Shaping a minibinder against a bacterial peptidase domain

A phenylalanine stands on one of the target's strands, its flat, oily ring flanked in sequence by a glutamate and a threonine. It belongs to a peptidase S24/S26A/S26B/S26C domain-containing protein from Gammaproteobacteria, and our starting point is an 82-residue minibinder modelled against it. All structures and outcomes here are computed predictions, not laboratory measurements.

Target sequence: MNRDNVNKIDLNQLLIKHPYATYILRVSGESMKDGRINDGNIIIVDSAKEPTHGDIVVAAINGEFTVKKLQLHPRLALIPMNPDYNHIYLDSLGDIDNNIIFGVVTHSIEKIS

Starting binder: MRRRRRRRSLLEEIVREGEPVESIIFAAPENGVSGRVVRQPDGTYVVRVRRPDEPEEVRTLRNAQELVAFLRALEAELEALQ

Co-folded model of the target and the binder:
């Protein structure tokens, strides 16, 4: 094994949980601060995992990926984990296809120092 | 005190330049497939996918909804190879 020729990328091995359905995203904004996903964090997203109530998800809303908490009841909604941001009620959009929720966030990586 | 700027120097610079989800990296090592998505200033997404023995596929997608559709189609392709 020649570690010198690995383009210094051990992260692919660590980050790929499902070879075809694991994604690495950089978060922008403060809407999920209370959920331990801070601006600039790297998140790991599993698009093969079925979203359930309370999961943190990546969704495509208004042409942008956004990170929110999924609420299935009492109303289907995407909930920011920062009180300065608005809820997004999915039942009022009239479009509930599978393309709205991209995947479930399984990890958040933050530089501590 | 707890407001020390030094503790977030790299991330603060990236964050202050201020972009939504800026890039996505993915790979299916078992298939030799990898890709990168980069959000453009105009809100479009440029997707680059590498597959073994093929030219790199490059697509420009209008928005996040189109990006989801593309990635789901790619996932289905890769799953069928499993």
């Amino acid at each position: 094994m020649n570690r010198d020729n690995v383009n210094k990328i051990d992260l692919n091995q660590l980050l790929i949980k499902h070879p075809y359905a694991t994604y690495i995203l950089r978060v922008s904004g403060e809407s999920m601060k209370d959920g331990r996903i801070n601006d600039g964090n790297i998140i790991i997203v599993d698009s093969a995992k079925e979203p359930t109530h309370g999961d943190i998800v990546v969704a495509a809303i208004n042409g942008e990926f956004t990170v929110k908490k999924l609420q299935l009841h009492p109303r289907l909604a995407l909930i920011p984990m920062n009180p300065d941001y608005n809820h997004i009620y999915l039942d009022s959009l009239g479009d509930i296809d599978n393309n709205i929720i991209f995947g479930v966030v399984t990890h958040s990586i933050e530089k501590i120092s | 005190m707890r407001r020390r700027r030094r503790r977030r120097s790299l991330l603060e610079e990236i964050v202050r330049e201020g972009e939504p989800v800026e890039s996505i990296i993915f790979a299916a090592p078992e298939n030799g497939v990898s890709g990168r998505v980069v959000r453009q200033p105009d809100g479009t997404y440029v997707v680059r996918v590498r597959r073994p023995d093929e030219p790199e596929e490059v697509r420009t997608l209008r928005n996040a909804q189109e990006l989801v559709a593309f990635l789901r189609a790619l996932e289905a392709e890769l799953e069928a190879l499993q």

That phenylalanine is the target's Phe65. The binder meets it, and the target's Tyr23, with its first strand and second helix. Each round makes substitutions in the binder and is compared with the baseline, the best design so far.

What does tyrosine in place of Ile14 do? The isoleucine, in the first helix, rests against the target's Arg26. Result: predicted affinity increases sharply, and this becomes the baseline. The pose shifts, yet the tyrosine only grazes the target's Ile42, so its own contacts do not explain the gain.

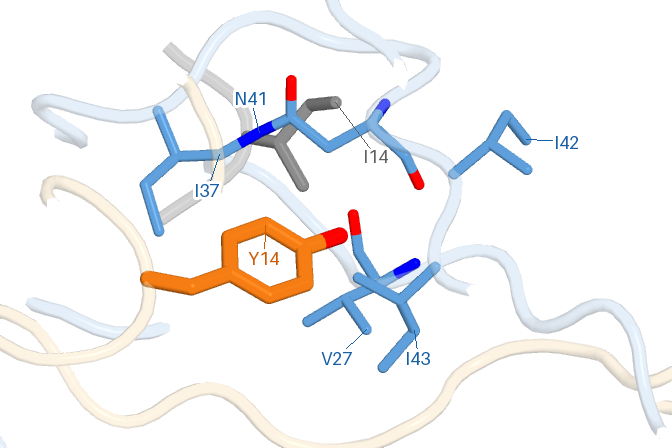
Tyrosine in place of Ile14 near the target's Ile42, with the old side chain gray, the new one orange and target residues blue. The close-ups each come from a single predicted structure, whose polar contacts are dashed; the text follows the consensus of the predictions, so the two can differ.

How about alanine in place of Glu75? This second-helix glutamate touches the target's Ala21 and Tyr23 and hydrogen-bonds to Tyr23 and Ser47. Result: predicted affinity decreases, and the glutamate stays. In a shifted pose, alanine reaches only Ala21. A methyl group cannot accept hydrogen bonds, which probably accounts for the loss.

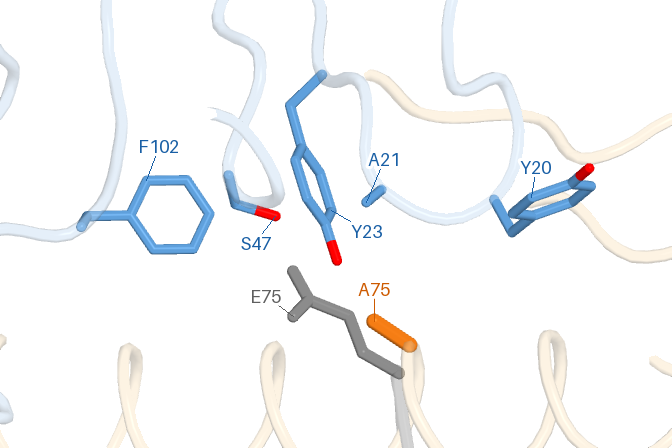
Alanine in place of Glu75, with the target's Ala21, Tyr23 and Ser47.

What happens with asparagine in place of Ser23, isoleucine in place of Leu71 and arginine in place of Glu75? The first-strand serine pairs its backbone with the target's Arg26, the second-helix leucine lies against the target's Tyr23 and Phe102, and the glutamate bonds as before. Result: this is expected to be a much weaker binder. No reliable pose emerges. Reversing the charge at 75 is a plausible cause, but the three changes cannot be separated.

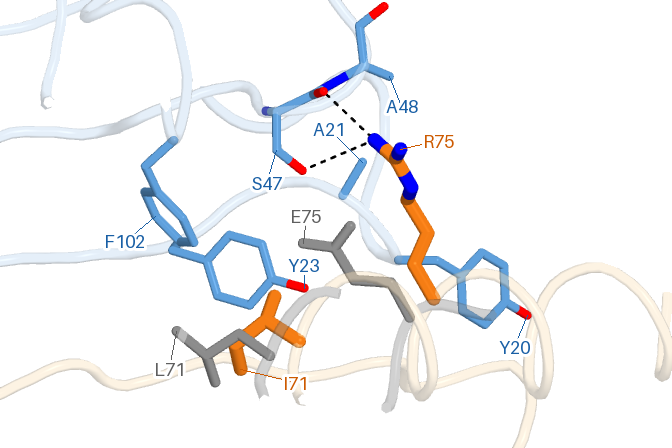
Arginine in place of Glu75 and isoleucine in place of Leu71, with the target's Tyr23, Ser47 and Phe102.

What about leucine in place of Arg72? From the second helix, the arginine hydrogen-bonds to the target's Asn99 and the backbone of its Ile101. Result: predicted affinity decreases steeply, again without a trustworthy pose. Leucine has no side-chain donors, so it presumably cannot hold this polar stretch.

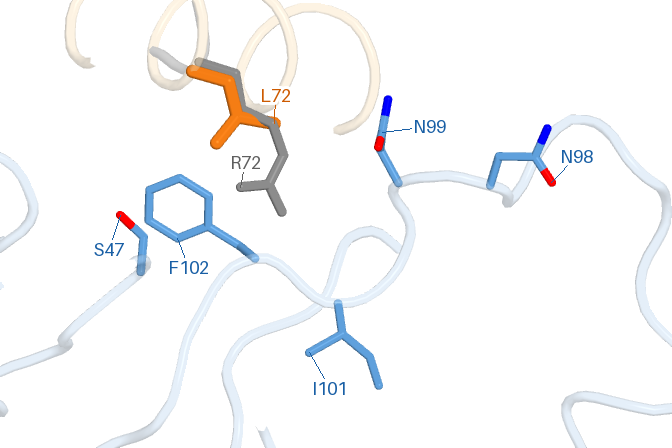
Leucine in place of Arg72, with the target's Asn99 and Ile101.

Next, what of asparagine in place of Arg8, isoleucine in place of Val21 and aspartate in place of Ser23? The first-helix arginine has no lasting contact, the first-strand valine skims the target's Arg26 and Val27, and the serine pairs with Arg26. Result: predicted affinity is about the same, and the baseline stands. The pose moves, and Ile21 meets the target's Leu25, Val58, Phe65 and Val67. Asp23 keeps the backbone pairing and Asn8 stays free. Added contacts need not add up to a better design.

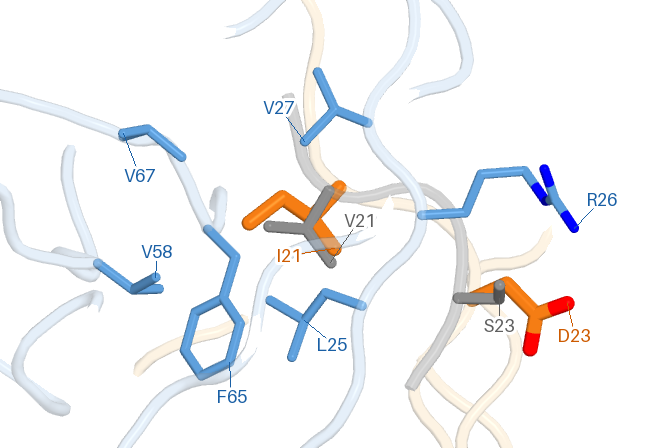
Isoleucine in place of Val21 and aspartate in place of Ser23, with the target's Leu25, Arg26, Val58, Phe65 and Val67.

What comes of leucine in place of Glu19 and aspartate in place of Ala28? Both sit on the first strand, with no steady hold on the target. Result: the design is expected to be a much stronger binder, and both carry forward. In a new pose, Leu19 nestles against the target's Ile24, Leu25, Arg26 and Ile42, with a backbone hydrogen bond to Arg26. Asp28 touches the target's Pro19 and Tyr20, and the first helix reaches its Asn12 and Ile16. Leucine suits that largely oily patch better than a charge would, though neither substitution is tested alone.

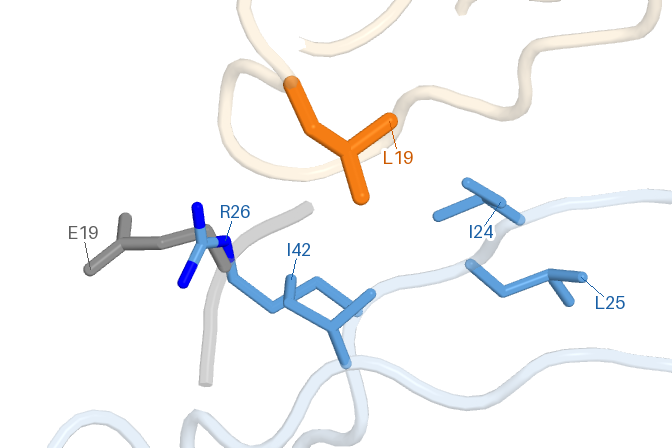
Leucine in place of Glu19, with the target's Ile24, Leu25, Arg26 and Ile42.

How does isoleucine in place of Glu12 fare? This first-helix glutamate just brushes the target's Asn12. Result: a large decrease in predicted affinity. Isoleucine finds no partner, and the binder's Ser9 and Leu10 lose the target's Asn12 and Ile16. The branched side chain may unsettle the helix or its placement.

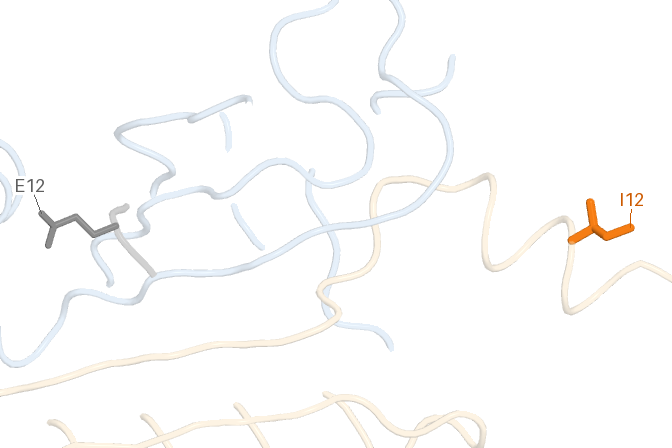
Isoleucine in place of Glu12, with no target residue close enough to draw.

And glutamate in place of Arg72? In this baseline, the arginine hydrogen-bonds to the backbone of the target's Asn98 and Ile101. Result: predicted affinity decreases, so arginine remains. Glutamate merely grazes the target's Ile100. Like leucine, it cannot donate to backbone carbonyls, and new contacts elsewhere apparently fail to compensate.

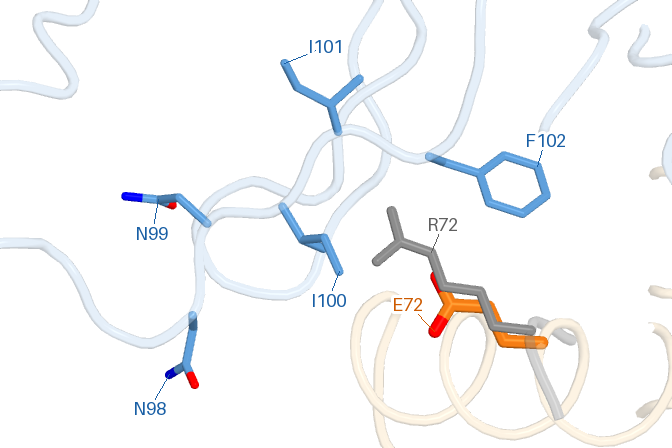
Glutamate in place of Arg72, with the target's Asn98, Ile100 and Ile101.

What follows from asparagine in place of Ser23 and leucine in place of Ile25? The serine lightly touches target residues 24 to 26, while the binder's Ile25 pairs backbones with the target's Ile24 and leans on it. Result: a far weaker binder is expected. Asn23 behaves much like serine. Leu25 keeps the pairing but loses the packing, and first-helix contacts slip. Isoleucine's greater liking for strands may matter, though either change could be responsible.

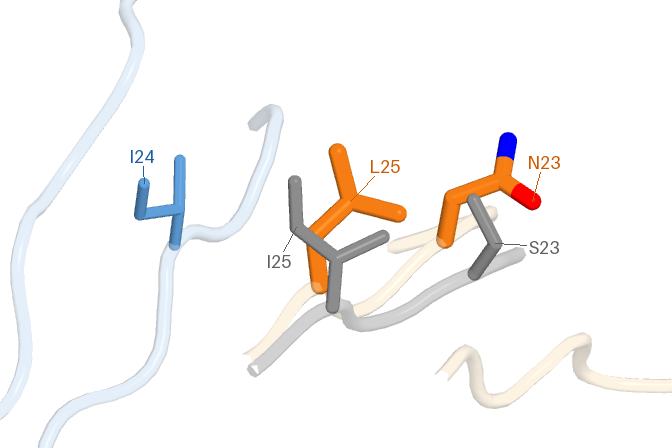
Leucine in place of Ile25 and asparagine in place of Ser23, with the target's Ile24.

What is the effect of glutamine in place of Arg39 and phenylalanine in place of Leu78? The second-strand arginine forms a salt bridge with the target's Glu64, and the second-helix leucine meets the target's Tyr20. Result: predicted affinity decreases greatly. Phe78 still touches Tyr20, but neutral Gln39 lets go, and contacts with the target's Asn12 fade. The missing salt bridge is a likely, unproven, contributor.

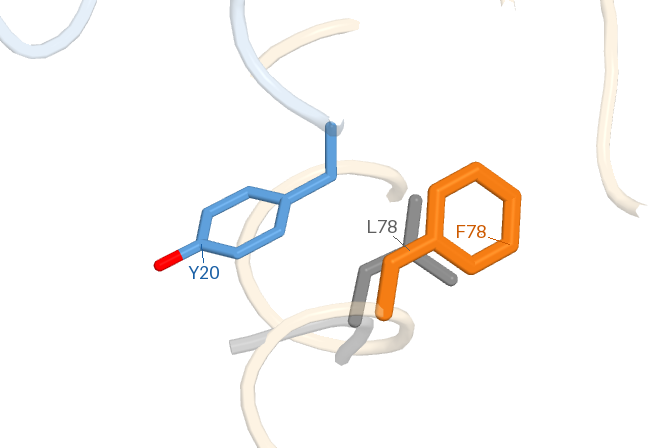
Phenylalanine in place of Leu78, with the target's Tyr20.

What about valine in place of Ala27? This first-strand alanine has only a glancing contact with the target's Pro19. Result: the variant is expected to be a much weaker binder. Valine makes the same faint contact, while the binder's Ser9 and Leu11 lose the target's Asn12. Nothing at the substituted position explains the drop.

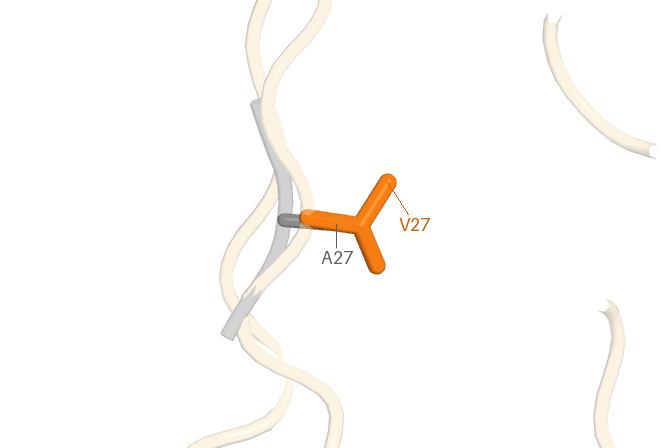
Valine in place of Ala27, with no target residue close enough to draw.

What happens with glutamine in place of Glu17, glycine in place of Pro20 and aspartate in place of Asn63? Neither the loop glutamate nor the first-strand proline has a steady partner. The asparagine, just before the second helix, touches the target's Gly63. Result: predicted affinity increases, and all three join the baseline. Gln17 lies against the target's Tyr85, hydrogen-bonding to its Asn86 backbone and, through its own backbone, to Lys68. Gly20 pairs with the target's Ser28, perhaps helped by having the backbone NH that proline lacks. Asp63 keeps the old contact. As the pose shifts, the first helix trades the target's Asn12 and Ile16 for Asn86, Ile88 and Leu93. The credit belongs to the set.

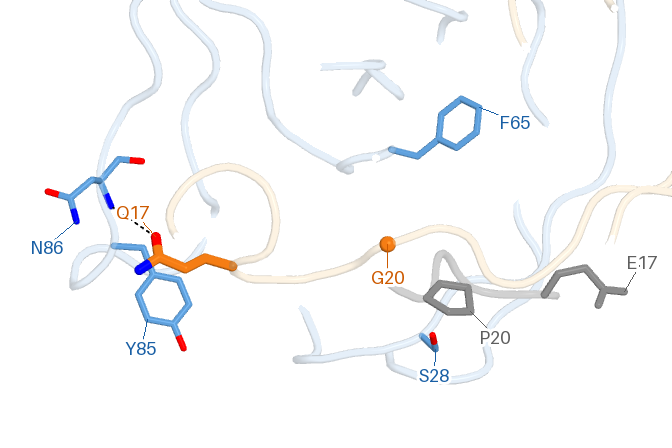
Glutamine in place of Glu17 and glycine in place of Pro20, with the target's Ser28, Tyr85 and Asn86.

How do asparagine in place of Gln17 and aspartate in place of Gln65 fare? Gln17 holds the target's Lys68, Tyr85 and Asn86, while Gln65, in the second helix, bonds to the backbone of the target's Ala60 and Gly63. Result: predicted affinity decreases sharply. Asn17 loses the Asn86 bond and Asp65 loses Ala60. Each side chain is a carbon shorter, so reach may be the problem, along with the added charge.

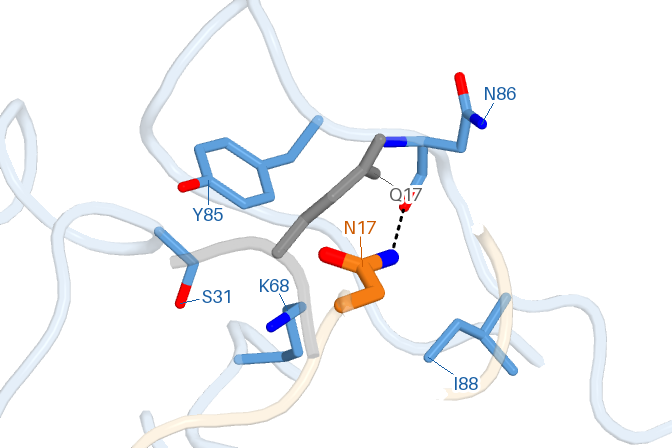
Asparagine in place of Gln17, with the target's Lys68, Tyr85 and Asn86.

What of leucine in place of Ile24 and tryptophan in place of Leu67? The binder's first-strand isoleucine sits against the target's Tyr23 and Leu25, and its second-helix leucine against Phe65. Result: a much weaker binder is predicted. Trp67 reaches Leu25 and Phe65, but Leu24 only skims the target's Ile24, and the binder's Val15 and Gln17 lose hydrogen bonds. Together, the new shapes probably fit this hydrophobic patch poorly.

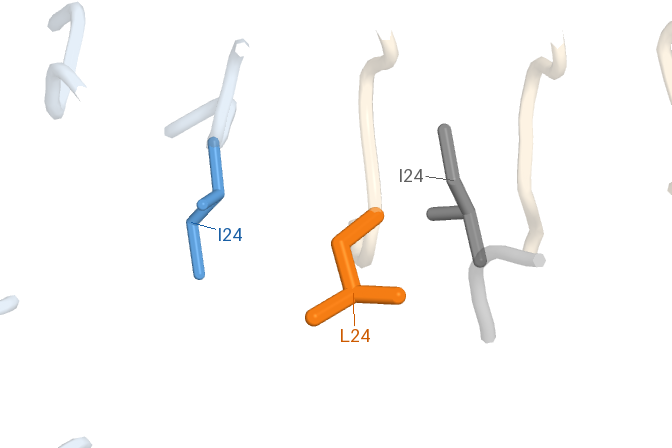
Leucine in place of the binder's Ile24, with the target's Ile24.

What do methionine in place of Val21 and glutamine in place of Arg72 bring? The valine now contacts the target's Leu25 and Phe65. The arginine bonds to the target's Asn99 and the backbone of Asn98, Ile101 and Phe102. Result: a steep decrease in predicted affinity. Met21 lies by the target's Ser28 instead, and Gln72 holds nothing steadily. Glutamine can donate hydrogen bonds but may be too short here, and either loss could matter.

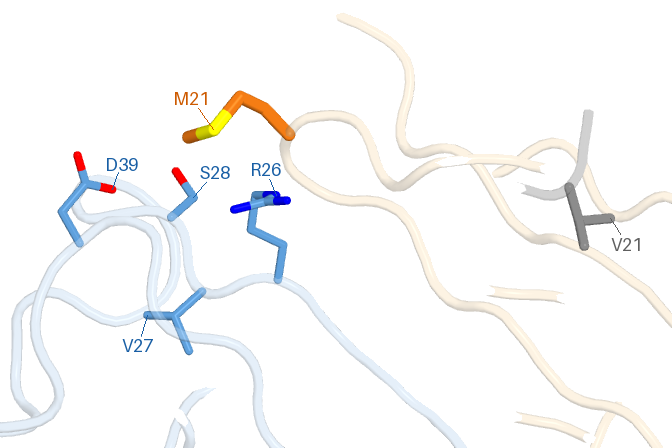
Methionine in place of Val21, with the target's Arg26, Val27 and Ser28.

What about glutamate in place of Gly20, asparagine in place of Phe26 and isoleucine in place of Arg72? The glycine pairs with the target's Ser28, the first-strand phenylalanine touches the target's Tyr23, and the arginine bonds as just described. Result: this is expected to be a far weaker binder. The pose shifts and all three interactions go, leaving Glu20 and Asn26 with faint contacts and Ile72 with none that last. The blame cannot be divided.

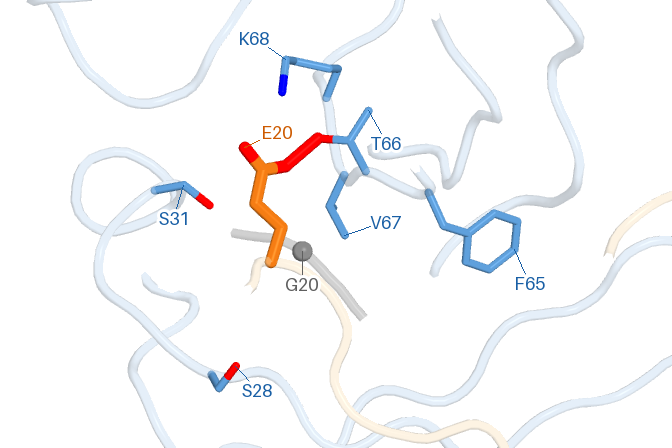
Glutamate in place of Gly20, with the target's Ser28, Phe65 and Val67.

How does methionine in place of Glu75 compare? The glutamate still touches the target's Ala21 and hydrogen-bonds to its Tyr23 and Ser47. Result: predicted affinity decreases greatly. Methionine lies against the target's Tyr20 and Ala21 but makes neither bond. Taken with alanine, this suggests that the position needs a good hydrogen-bond acceptor, whatever its length.

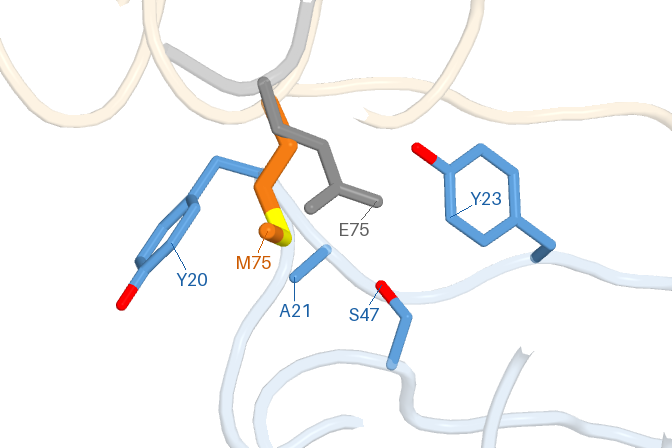
Methionine in place of Glu75, with the target's Tyr20, Ala21, Tyr23 and Ser47.

And arginine in place of Gln82? The binder's terminal residue hardly reaches the target's Tyr20. Result: predicted affinity is essentially unchanged, so the baseline is kept. Arginine settles against the ring, but a contact at a chain end, probably a mobile one, seems to count for little.

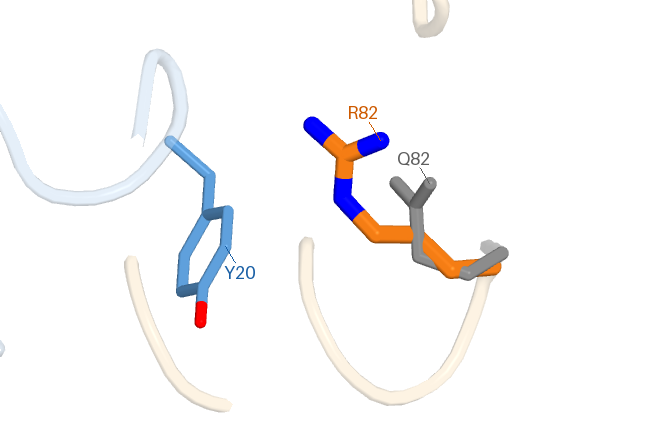
Arginine in place of Gln82, with the target's Tyr20.

What comes of threonine in place of Val15 and methionine in place of Leu67? The first-helix valine rests on the target's Ile61 and Thr66, with a backbone hydrogen bond to Thr66. The leucine touches the target's Phe65. Result: the design is expected to be a much weaker binder. Met67 keeps Phe65, but Thr15 only brushes the target's Ile61, Asn62 and Glu64, and other contacts loosen. A hydroxyl may suit this spot less than a methyl, though methionine could share the blame.

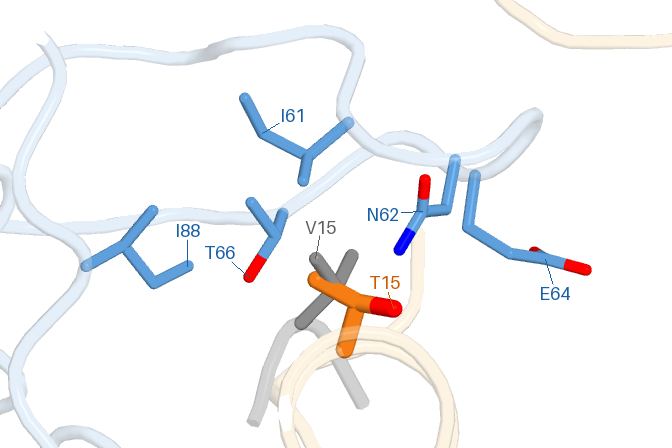
Threonine in place of Val15, with the target's Ile61, Asn62, Glu64 and Thr66.

The best design overall comes from the twelfth round and carries Tyr14, Gln17, Leu19, Gly20, Asp28 and Asp63. It has a confidently modelled interface and is expected to be a much stronger binder than the start.

Final binder: MRRRRRRRSLLEEYVRQGLGVESIIFADPENGVSGRVVRQPDGTYVVRVRRPDEPEEVRTLRDAQELVAFLRALEAELEALQ

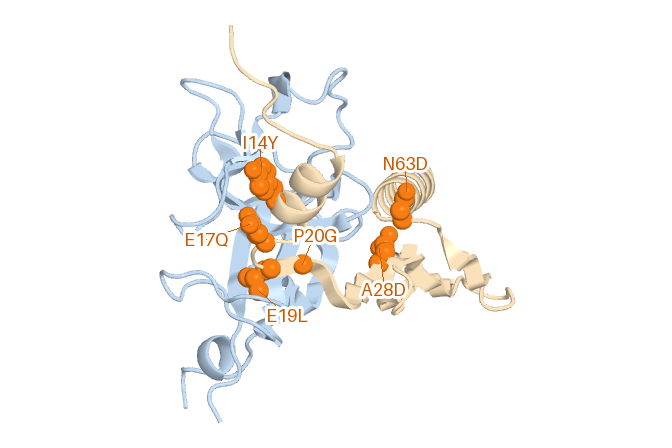
The final complex, with the target pale blue, the binder pale orange and side chains that differ from the start as orange spheres.

So what does this target want? The predictions favor a binder strand that pairs with the target's Ile24, Arg26 and Ser28, with glycine at binder position 20 and isoleucine at 25. They favor hydrophobic side chains at binder positions 21, 24, 26, 67, 68 and 71, covering the target's Tyr23, Leu25, Phe65 and Phe102. The binder's Leu19 ends up among the target's Val27, Met32, Ile37 and Val67, its Val15 by Ile61, and its Tyr14 by Asn86 and Ile88.

Around that core, the clearest predicted preferences are polar: arginine at binder position 72 for the backbone of the target's 98 to 102 stretch, and glutamate at 75 for the target's Tyr23 and Ser47. Glutamines at 17 and 65, and arginine at 39 opposite the target's Glu64, also look useful, though they were changed only alongside other residues. The predictions argue against making these polar residues shorter, oily or oppositely charged, against isoleucine at 12 or valine at 27, and against assuming that a bigger side chain with more contacts is an improvement.